# Tuning a minibinder against bacterial shikimate kinase

The target is bacterial shikimate kinase.

Target sequence: MKIILIGFMGSGKSSVAGKLSNLFNWPVIEMDQLVLEKTKSKNMDALFAKGGELLLRETELALSEEIASFKESIISTGGGVVLNKIILERLKEPKGKIFFLRASFKTLSMRLANDASRPLFKDILEAESLYNFRQPLYLKAADHVIDADQKTVEEIAEEIFQKAR

Starting binder sequence: MSSYYEVGREAIRINVYLKKKKGQSEKYLKILEEMAEASLEELKEILSKYPKLKEFKKLSEEEQKKVLKRIKELAILYSENGGVPFNDRF

Here is the predicted structure of the unmutated complex.
């Protein structure tokens, strides 16, 4: 079985995946990290300079074919994976559950304001527009919705662990 | 991966570029929809117009099929989502 984490940037997918890995004793698959490795890109800016959005989407499709054969694992997805129904179907093969880590935009903006590694959250109105555009897509894709506001990473991971059983 | 994906990427990039050129969004969407609905053989014919076809023809038939399938998957993504907002670096 695979556990697939979806959600907006800053929702805590990677931190929650790490805790779930310990609870399940399963490996974490960081899709964005694998994208960078597969494209030989230092970071997302380098990836976009090399081949733009198209390179990212192409690489995500390629990775989804590989991940489809994986067994017990925790999948931390990039924020745009929800746009692609083909990827979502492959991630659930042969058996998987999608958990949407739902956080309010207020919570996300506070977390991202304190994260020096993500300075691209500079245009709050543009980020909020993207957030509002994607929320219904995350809701539609999710098997389970986990409210992350005012919860620790440990609390969120435990909730997922109980619902996946 | 890069050389044979360049044929399909170039076709999609040209259509994205045409969309950015004022008044051509409908033409761009029709081409993407045509690629999305095409059989793999029809897609191969559509893509034959692009200069990177020589590198594509060097691939095995199985590799060619994988490339055409991936290009079709990308065409489906972009035709259905109509120019998805792209700020995944957030």

All structures and effects described here are computed predictions, not experimental measurements.

## Variant 1

What happens when the starting binder receives L74M, F86N and D88N? Binder L74 nestles among target L54, R57, E58 and L61, F86 leans on target E53 and R57, and D88 forms salt bridges with target R57 and R134.

Result: The modelled interaction gets weaker, and the binder cannot be placed reliably. Losing an aromatic ring, losing a negative charge or reshaping the leucine could each be responsible. The starting design is kept.

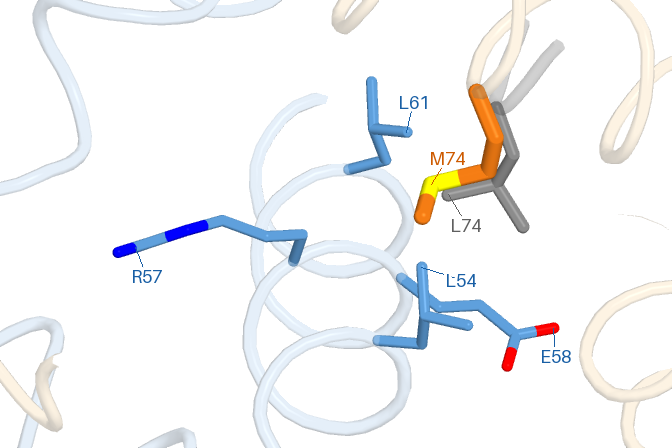
L74M is shown beside target L54, R57, E58 and L61, with the old side chain gray, the new one orange and the target's residues blue. Dashes in these pictures mark polar contacts in a single prediction; the description keeps to bonds found in a majority of the models.

## Variant 2

How does the starting design respond to E73S, V84T and D88E? Binder E73 lies against target L61 and I86 and pairs with R90, though it is near the like-charged E65. Binder V84 has no regular partner, and D88 pairs with target R57 and R134.

Result: The set weakens the modelled interaction and leaves the pose uncertain, so it is dropped. Serine cannot form a salt bridge, and glutamate may be too long for position 88, but neither mutation is tested alone.

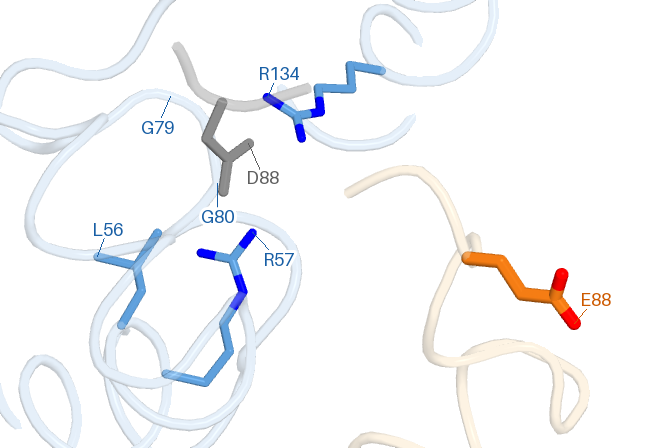
D88E, overlaid on the earlier pose, appears with target L56, R57, G79, G80 and R134.

## Variant 3

Binder L77, in helix 5, rests against target R57, L83 and N84. What does L77G do?

Result: The modelled interaction weakens, with no dependable pose. Glycine removes the side chain and makes a helix more flexible, so the binder probably loses both surface contact and local order. The starting design stays.

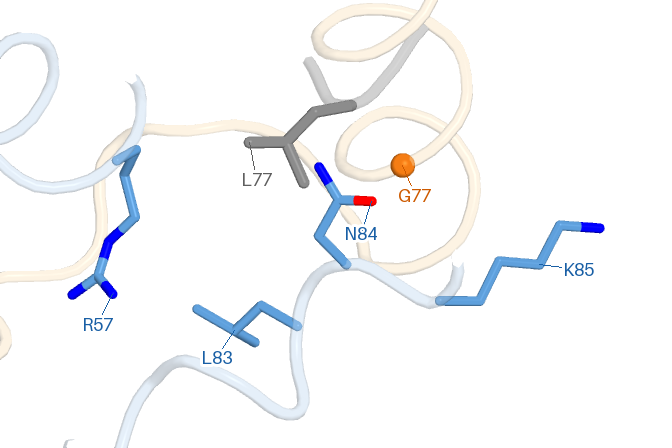
L77G is drawn with target R57, L83, N84 and K85.

## Variant 4

What is the effect of R9Y, Y78L and R89N? Binder R9 touches target L54 and forms a salt bridge with E58. Binder Y78 also meets target L54, while R89 lies on target F48 and pairs with D45.

Result: A weaker modelled interaction follows, and the placement is unreliable. Removing arginines that face acidic residues is a plausible cause, though the lost ring at 78 may matter too. None of these mutations is kept.

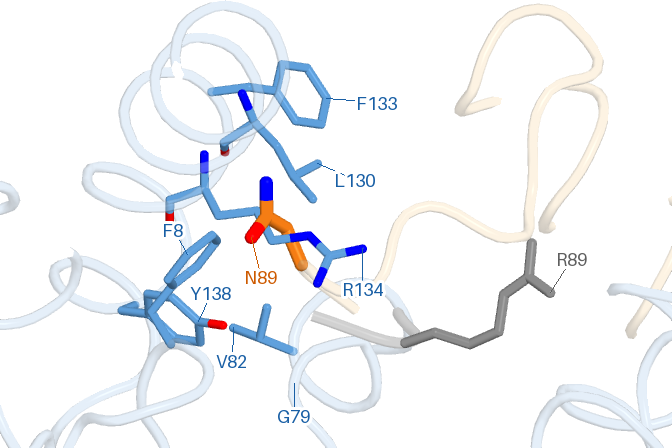
R89N, superimposed on the earlier pose, is shown with target residues including F8, L130, F133 and R134.

## Variant 5

What follows from L77F, E80D and V84A? Binder L77 contacts target R57, L83 and N84, whereas E80 and V84 make no consistent contact.

Result: The modelled interaction gets stronger. F77 keeps the leucine's partners, D80 and A84 remain without regular ones, and binder M1 now reaches target L55. A phenyl ring may cover this patch more fully than leucine, which would fit the setback with glycine, but the gain belongs to the mutations as a group. All three carry forward in the best design so far.

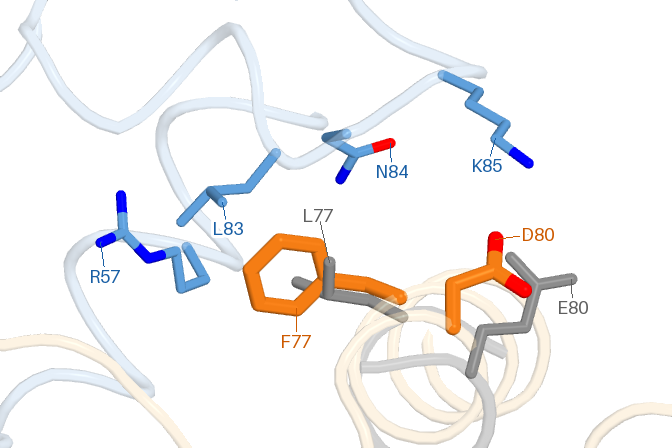
L77F and E80D are shown near target R57, L83, N84 and K85.

## Variant 6

In the best design so far, binder L74 sits among target L54, R57, E58 and L61. How does L74V fare?

Result: The modelled interaction becomes much weaker, and no trustworthy pose emerges. Valine is hydrophobic but shorter, and its branch next to the backbone suits helices less well. The site seems to need leucine's shape as well as its nonpolar character, and L74 is retained.

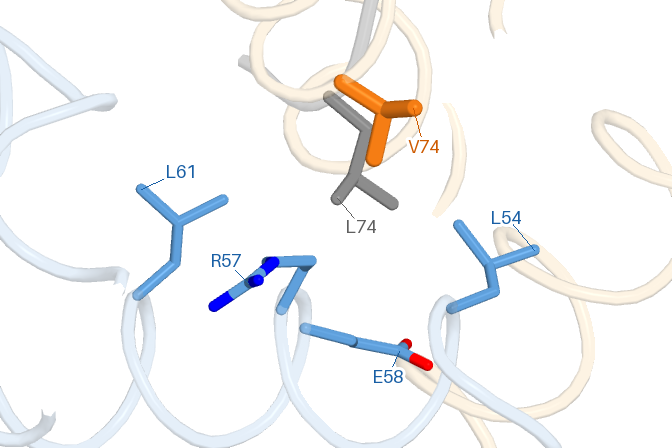
L74V, placed on the earlier pose, is drawn with target L54, R57, E58 and L61.

## Variant 7

What do R70L, N81M and F90Y do together? Binder R70 runs along target E58, L61 and A62 and pairs with E65. Binder N81 hydrogen-bonds to the backbone of target L83, and F90 lies against target D123, E126, A127 and L130.

Result: They weaken the modelled interaction sharply, leaving the pose in doubt, and are discarded. Nonpolar replacements cannot reproduce the salt bridge or the hydrogen bond, and tyrosine adds a hydroxyl that needs accommodating. Any of these could contribute.

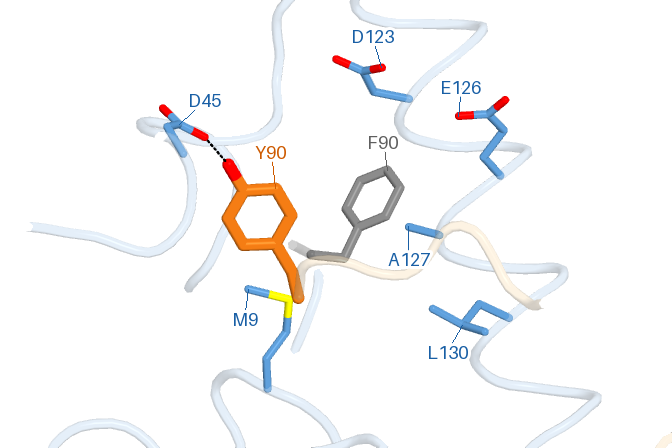
F90Y appears with target M9, D45, D123, E126, A127 and L130.

## Variant 8

How do R9S, Y78N and D88Y affect the best design so far? Binder R9 and Y78 both touch target L54. Binder D88 pairs with target R57 and R134, with the like-charged E53 close by.

Result: The modelled interaction is far weaker, without a credible placement. Small polar residues probably cover target L54 poorly, and a bulky, neutral tyrosine cannot form the salt bridges of aspartate. The set is not kept.

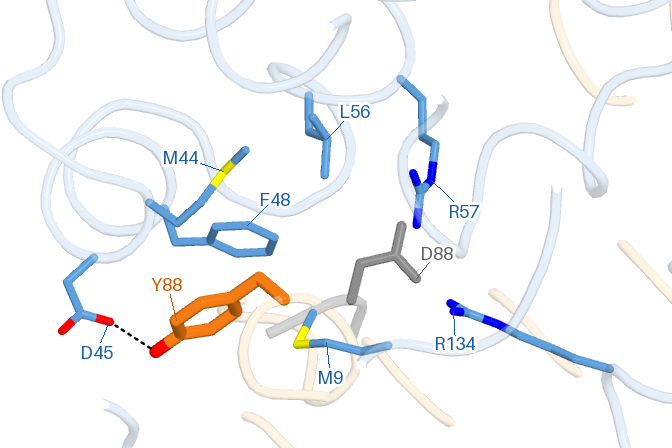
D88Y is shown with target residues including M44, D45, F48, R57 and R134.

## Variant 9

Binder R13, in helix 1, only grazes target L54 in the best design so far. What comes of R13I?

Result: The mutation makes the modelled interaction weaker. I13 finds no regular partner. Elsewhere, binder M1 leaves target L55, binder R9 leaves target L54, and binder N81 loses its hydrogen bond to the target L83 backbone. These scattered changes suggest a shift in how the binder sits, although the contacts do not establish the cause. R13 stays.

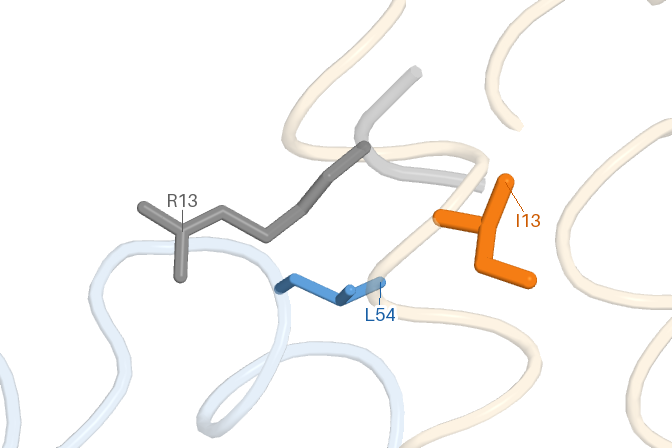
R13I is drawn beside target L54.

## Variant 10

What happens with R9A, D88Q and F90A? Binder R9 touches target L54, D88 pairs with target R57 and R134, and F90 rests on target D123, E126, A127 and L130.

Result: The modelled interaction weakens greatly, and the pose is unresolved. The alanines offer little contact surface, and glutamine has no charge for the target's arginines. Every replacement of D88 has accompanied a setback, but always alongside other mutations. The best design so far is unchanged.

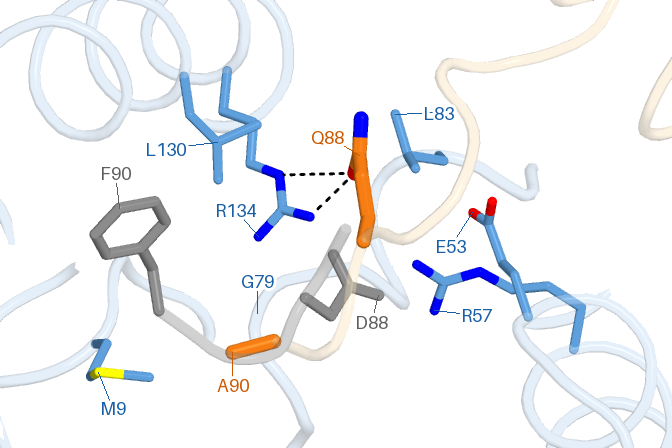
D88Q and F90A appear with target residues including M9, R57, L130 and R134.

## Variant 11

Binder Y78, in helix 5, lies against target L54. What does Y78W do?

Result: Tryptophan makes the modelled interaction much weaker, with no reliable pose. Its larger ring system may not fit here. Since leucine and asparagine also appear in weaker variants, albeit with other mutations, the site may prefer tyrosine's particular size and shape. Y78 is retained.

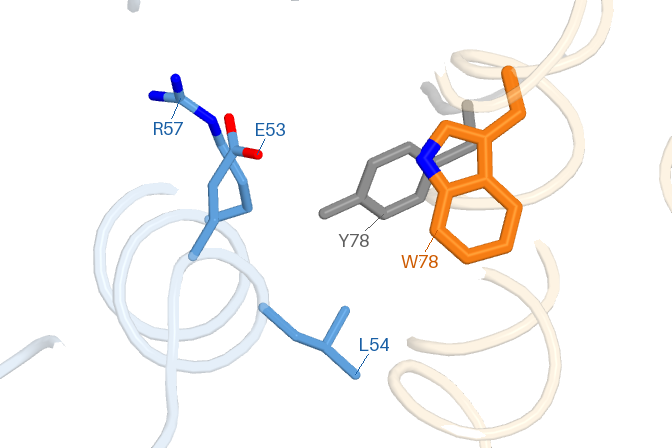
Y78W, overlaid on the earlier pose, is shown with target E53, L54 and R57.

## Variant 12

Binder N15, in helix 1, has no consistent contact with the target. What is the effect of N15M?

Result: The modelled interaction gets much stronger. M15 now rests on target L54. Binder I12 gains contact with target L55, and binder Y4 meets target A62 and hydrogen-bonds to its backbone. Binder M1, R9 and N81 lose the same contacts as in variant 9, so those do not seem essential.

Methionine's long, flexible, nonpolar side chain probably covers the target leucine in a way that asparagine cannot, and may help reseat helix 1. This variant becomes the best design so far.

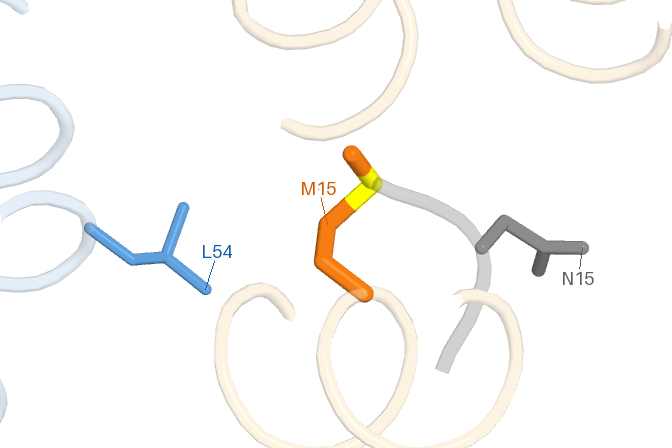
N15M is shown beside target L54, with the old binder superimposed on the new pose.

## Variant 13

How does the design respond to E73K, I76D and D80R? Binder E73 touches target L61 and I86 and pairs with R90, near the like-charged E65. Binder I76 rests on target I86, and D80 brushes target K85.

Result: A far weaker modelled interaction comes with an uncertain pose. The charge reversals probably put positive groups near target R90 and K85, while aspartate puts a charge against nonpolar target I86. Their separate effects are unknown, and all are dropped.

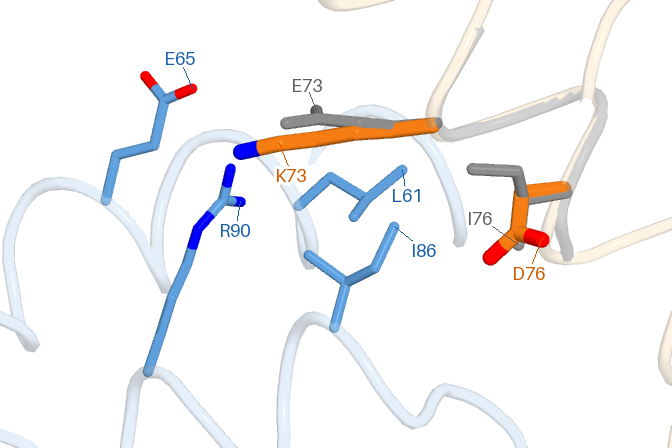
E73K and I76D, laid over the earlier pose, appear with target L61, E65, I86 and R90.

## Variant 14

What follows from G8R, Y78N and P85H? Binder G8 has only marginal contact with target E58, as does binder P85 with target E53. Binder Y78 lies on target L54.

Result: The modelled interaction weakens substantially, and the binder has no dependable placement. Y78N again features in a setback, though crowding from the larger residues at 8 and 85 could also explain it. The best design so far remains variant 12.

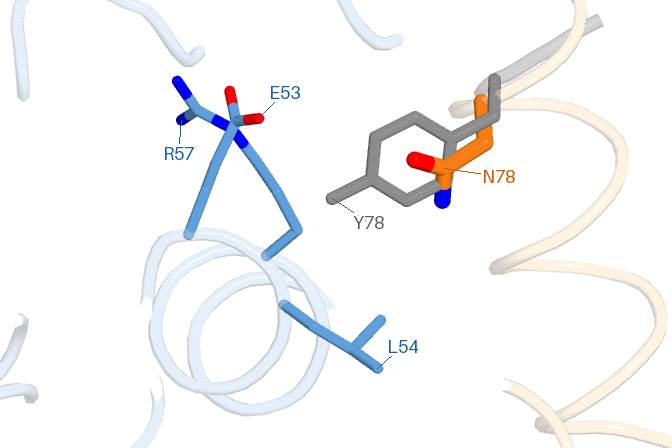
Y78N, placed on the earlier pose, is drawn with target E53, L54 and R57.

## Variant 15

What do Y4S, P51I and P85G do? Binder Y4 touches target A62 and hydrogen-bonds to the backbone of A62 and L63. Binder P51 and P85 both lie in loops, the first without a target partner and the second just skimming target E53.

Result: Together they strengthen the modelled interaction. Neither S4 nor I51 makes steady contact, and G85 still only skims target E53, so the contacts do not explain the gain. Replacing prolines might let the loops settle differently, but no mutation is isolated. All three join the best design so far.

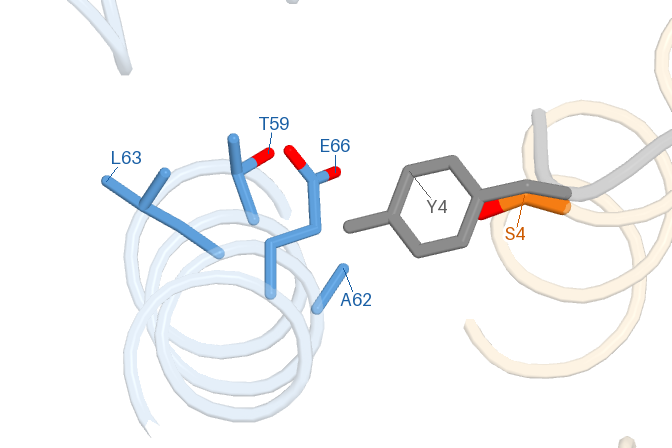
Y4S is shown with target T59, A62, L63 and E66.

## Variant 16

Binder L74 still sits among target L54, R57, E58 and L61. How does L74H fare?

Result: The modelled interaction gets weaker. H74 touches target L54, E58 and L61 and hydrogen-bonds to E58, but loses R57. Binder S4 gains a hydrogen bond to target E65, while binder M15, R70 and I76 lose contact with target L54, A62 and I86, respectively. The new hydrogen bonds apparently do not make up for poorer packing. Together with the valine and methionine variants, this suggests a site closely matched to leucine, so L74 stays.

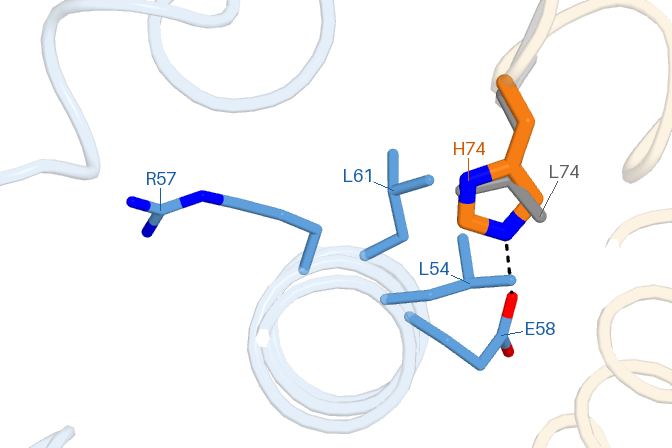
L74H appears with target L54, R57, E58 and L61.

## The final design

The best design overall is variant 15, carrying Y4S, N15M, P51I, L77F, E80D, V84A and P85G. Its modelled interaction is much stronger than that of the starting design, and its interface is predicted with confidence.

Final binder sequence: MSSSYEVGREAIRIMVYLKKKKGQSEKYLKILEEMAEASLEELKEILSKYIKLKEFKKLSEEEQKKVLKRIKELAIFYSDNGGAGFNDRF

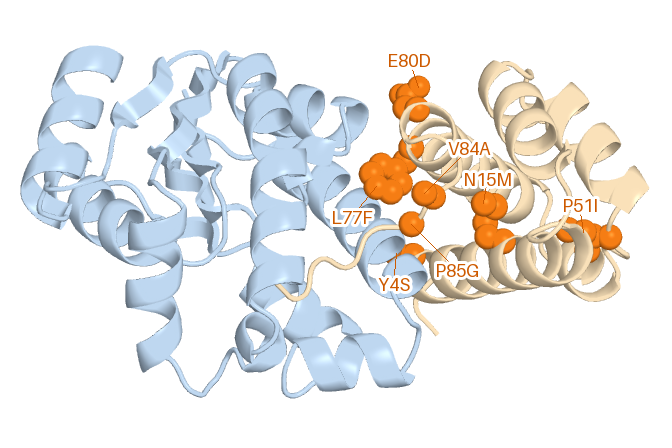
The final complex shows the target in pale blue and the binder in pale orange, with side chains that differ from the start as orange spheres.

## What this target wants from a binder

The predictions favor closely fitting hydrophobic side chains along the target helix bearing L54, R57, E58 and L61. The clearest evidence, from single mutations, supports leucine at binder position 74, with tyrosine at 78 and methionine at 15 both covering target L54. Position 77 appears to need a substantial side chain against target R57, L83 and N84, and phenylalanine belongs to an improved set. Binder I12 and I76 extend the packing to target L55 and I86.

Around this core, the favored design matches charges. Binder K69 and R70 pair with target E65, binder E73 with target R90, and binder D80 with target K85. In the terminal loop, binder D88 pairs with target R57 and R134, and binder R89 with target D45. Binder F86 lies on target L83 and F133, and binder F90 on target M9 and L130. Support for these positions is less direct, since they were changed only in groups or not at all.

The predictions disfavor valine or histidine at binder position 74, glycine at 77, tryptophan at 78 and isoleucine at 13. They also lean against removing or reversing charges that face oppositely charged target residues, and against trading close hydrophobic packing for an extra hydrogen bond.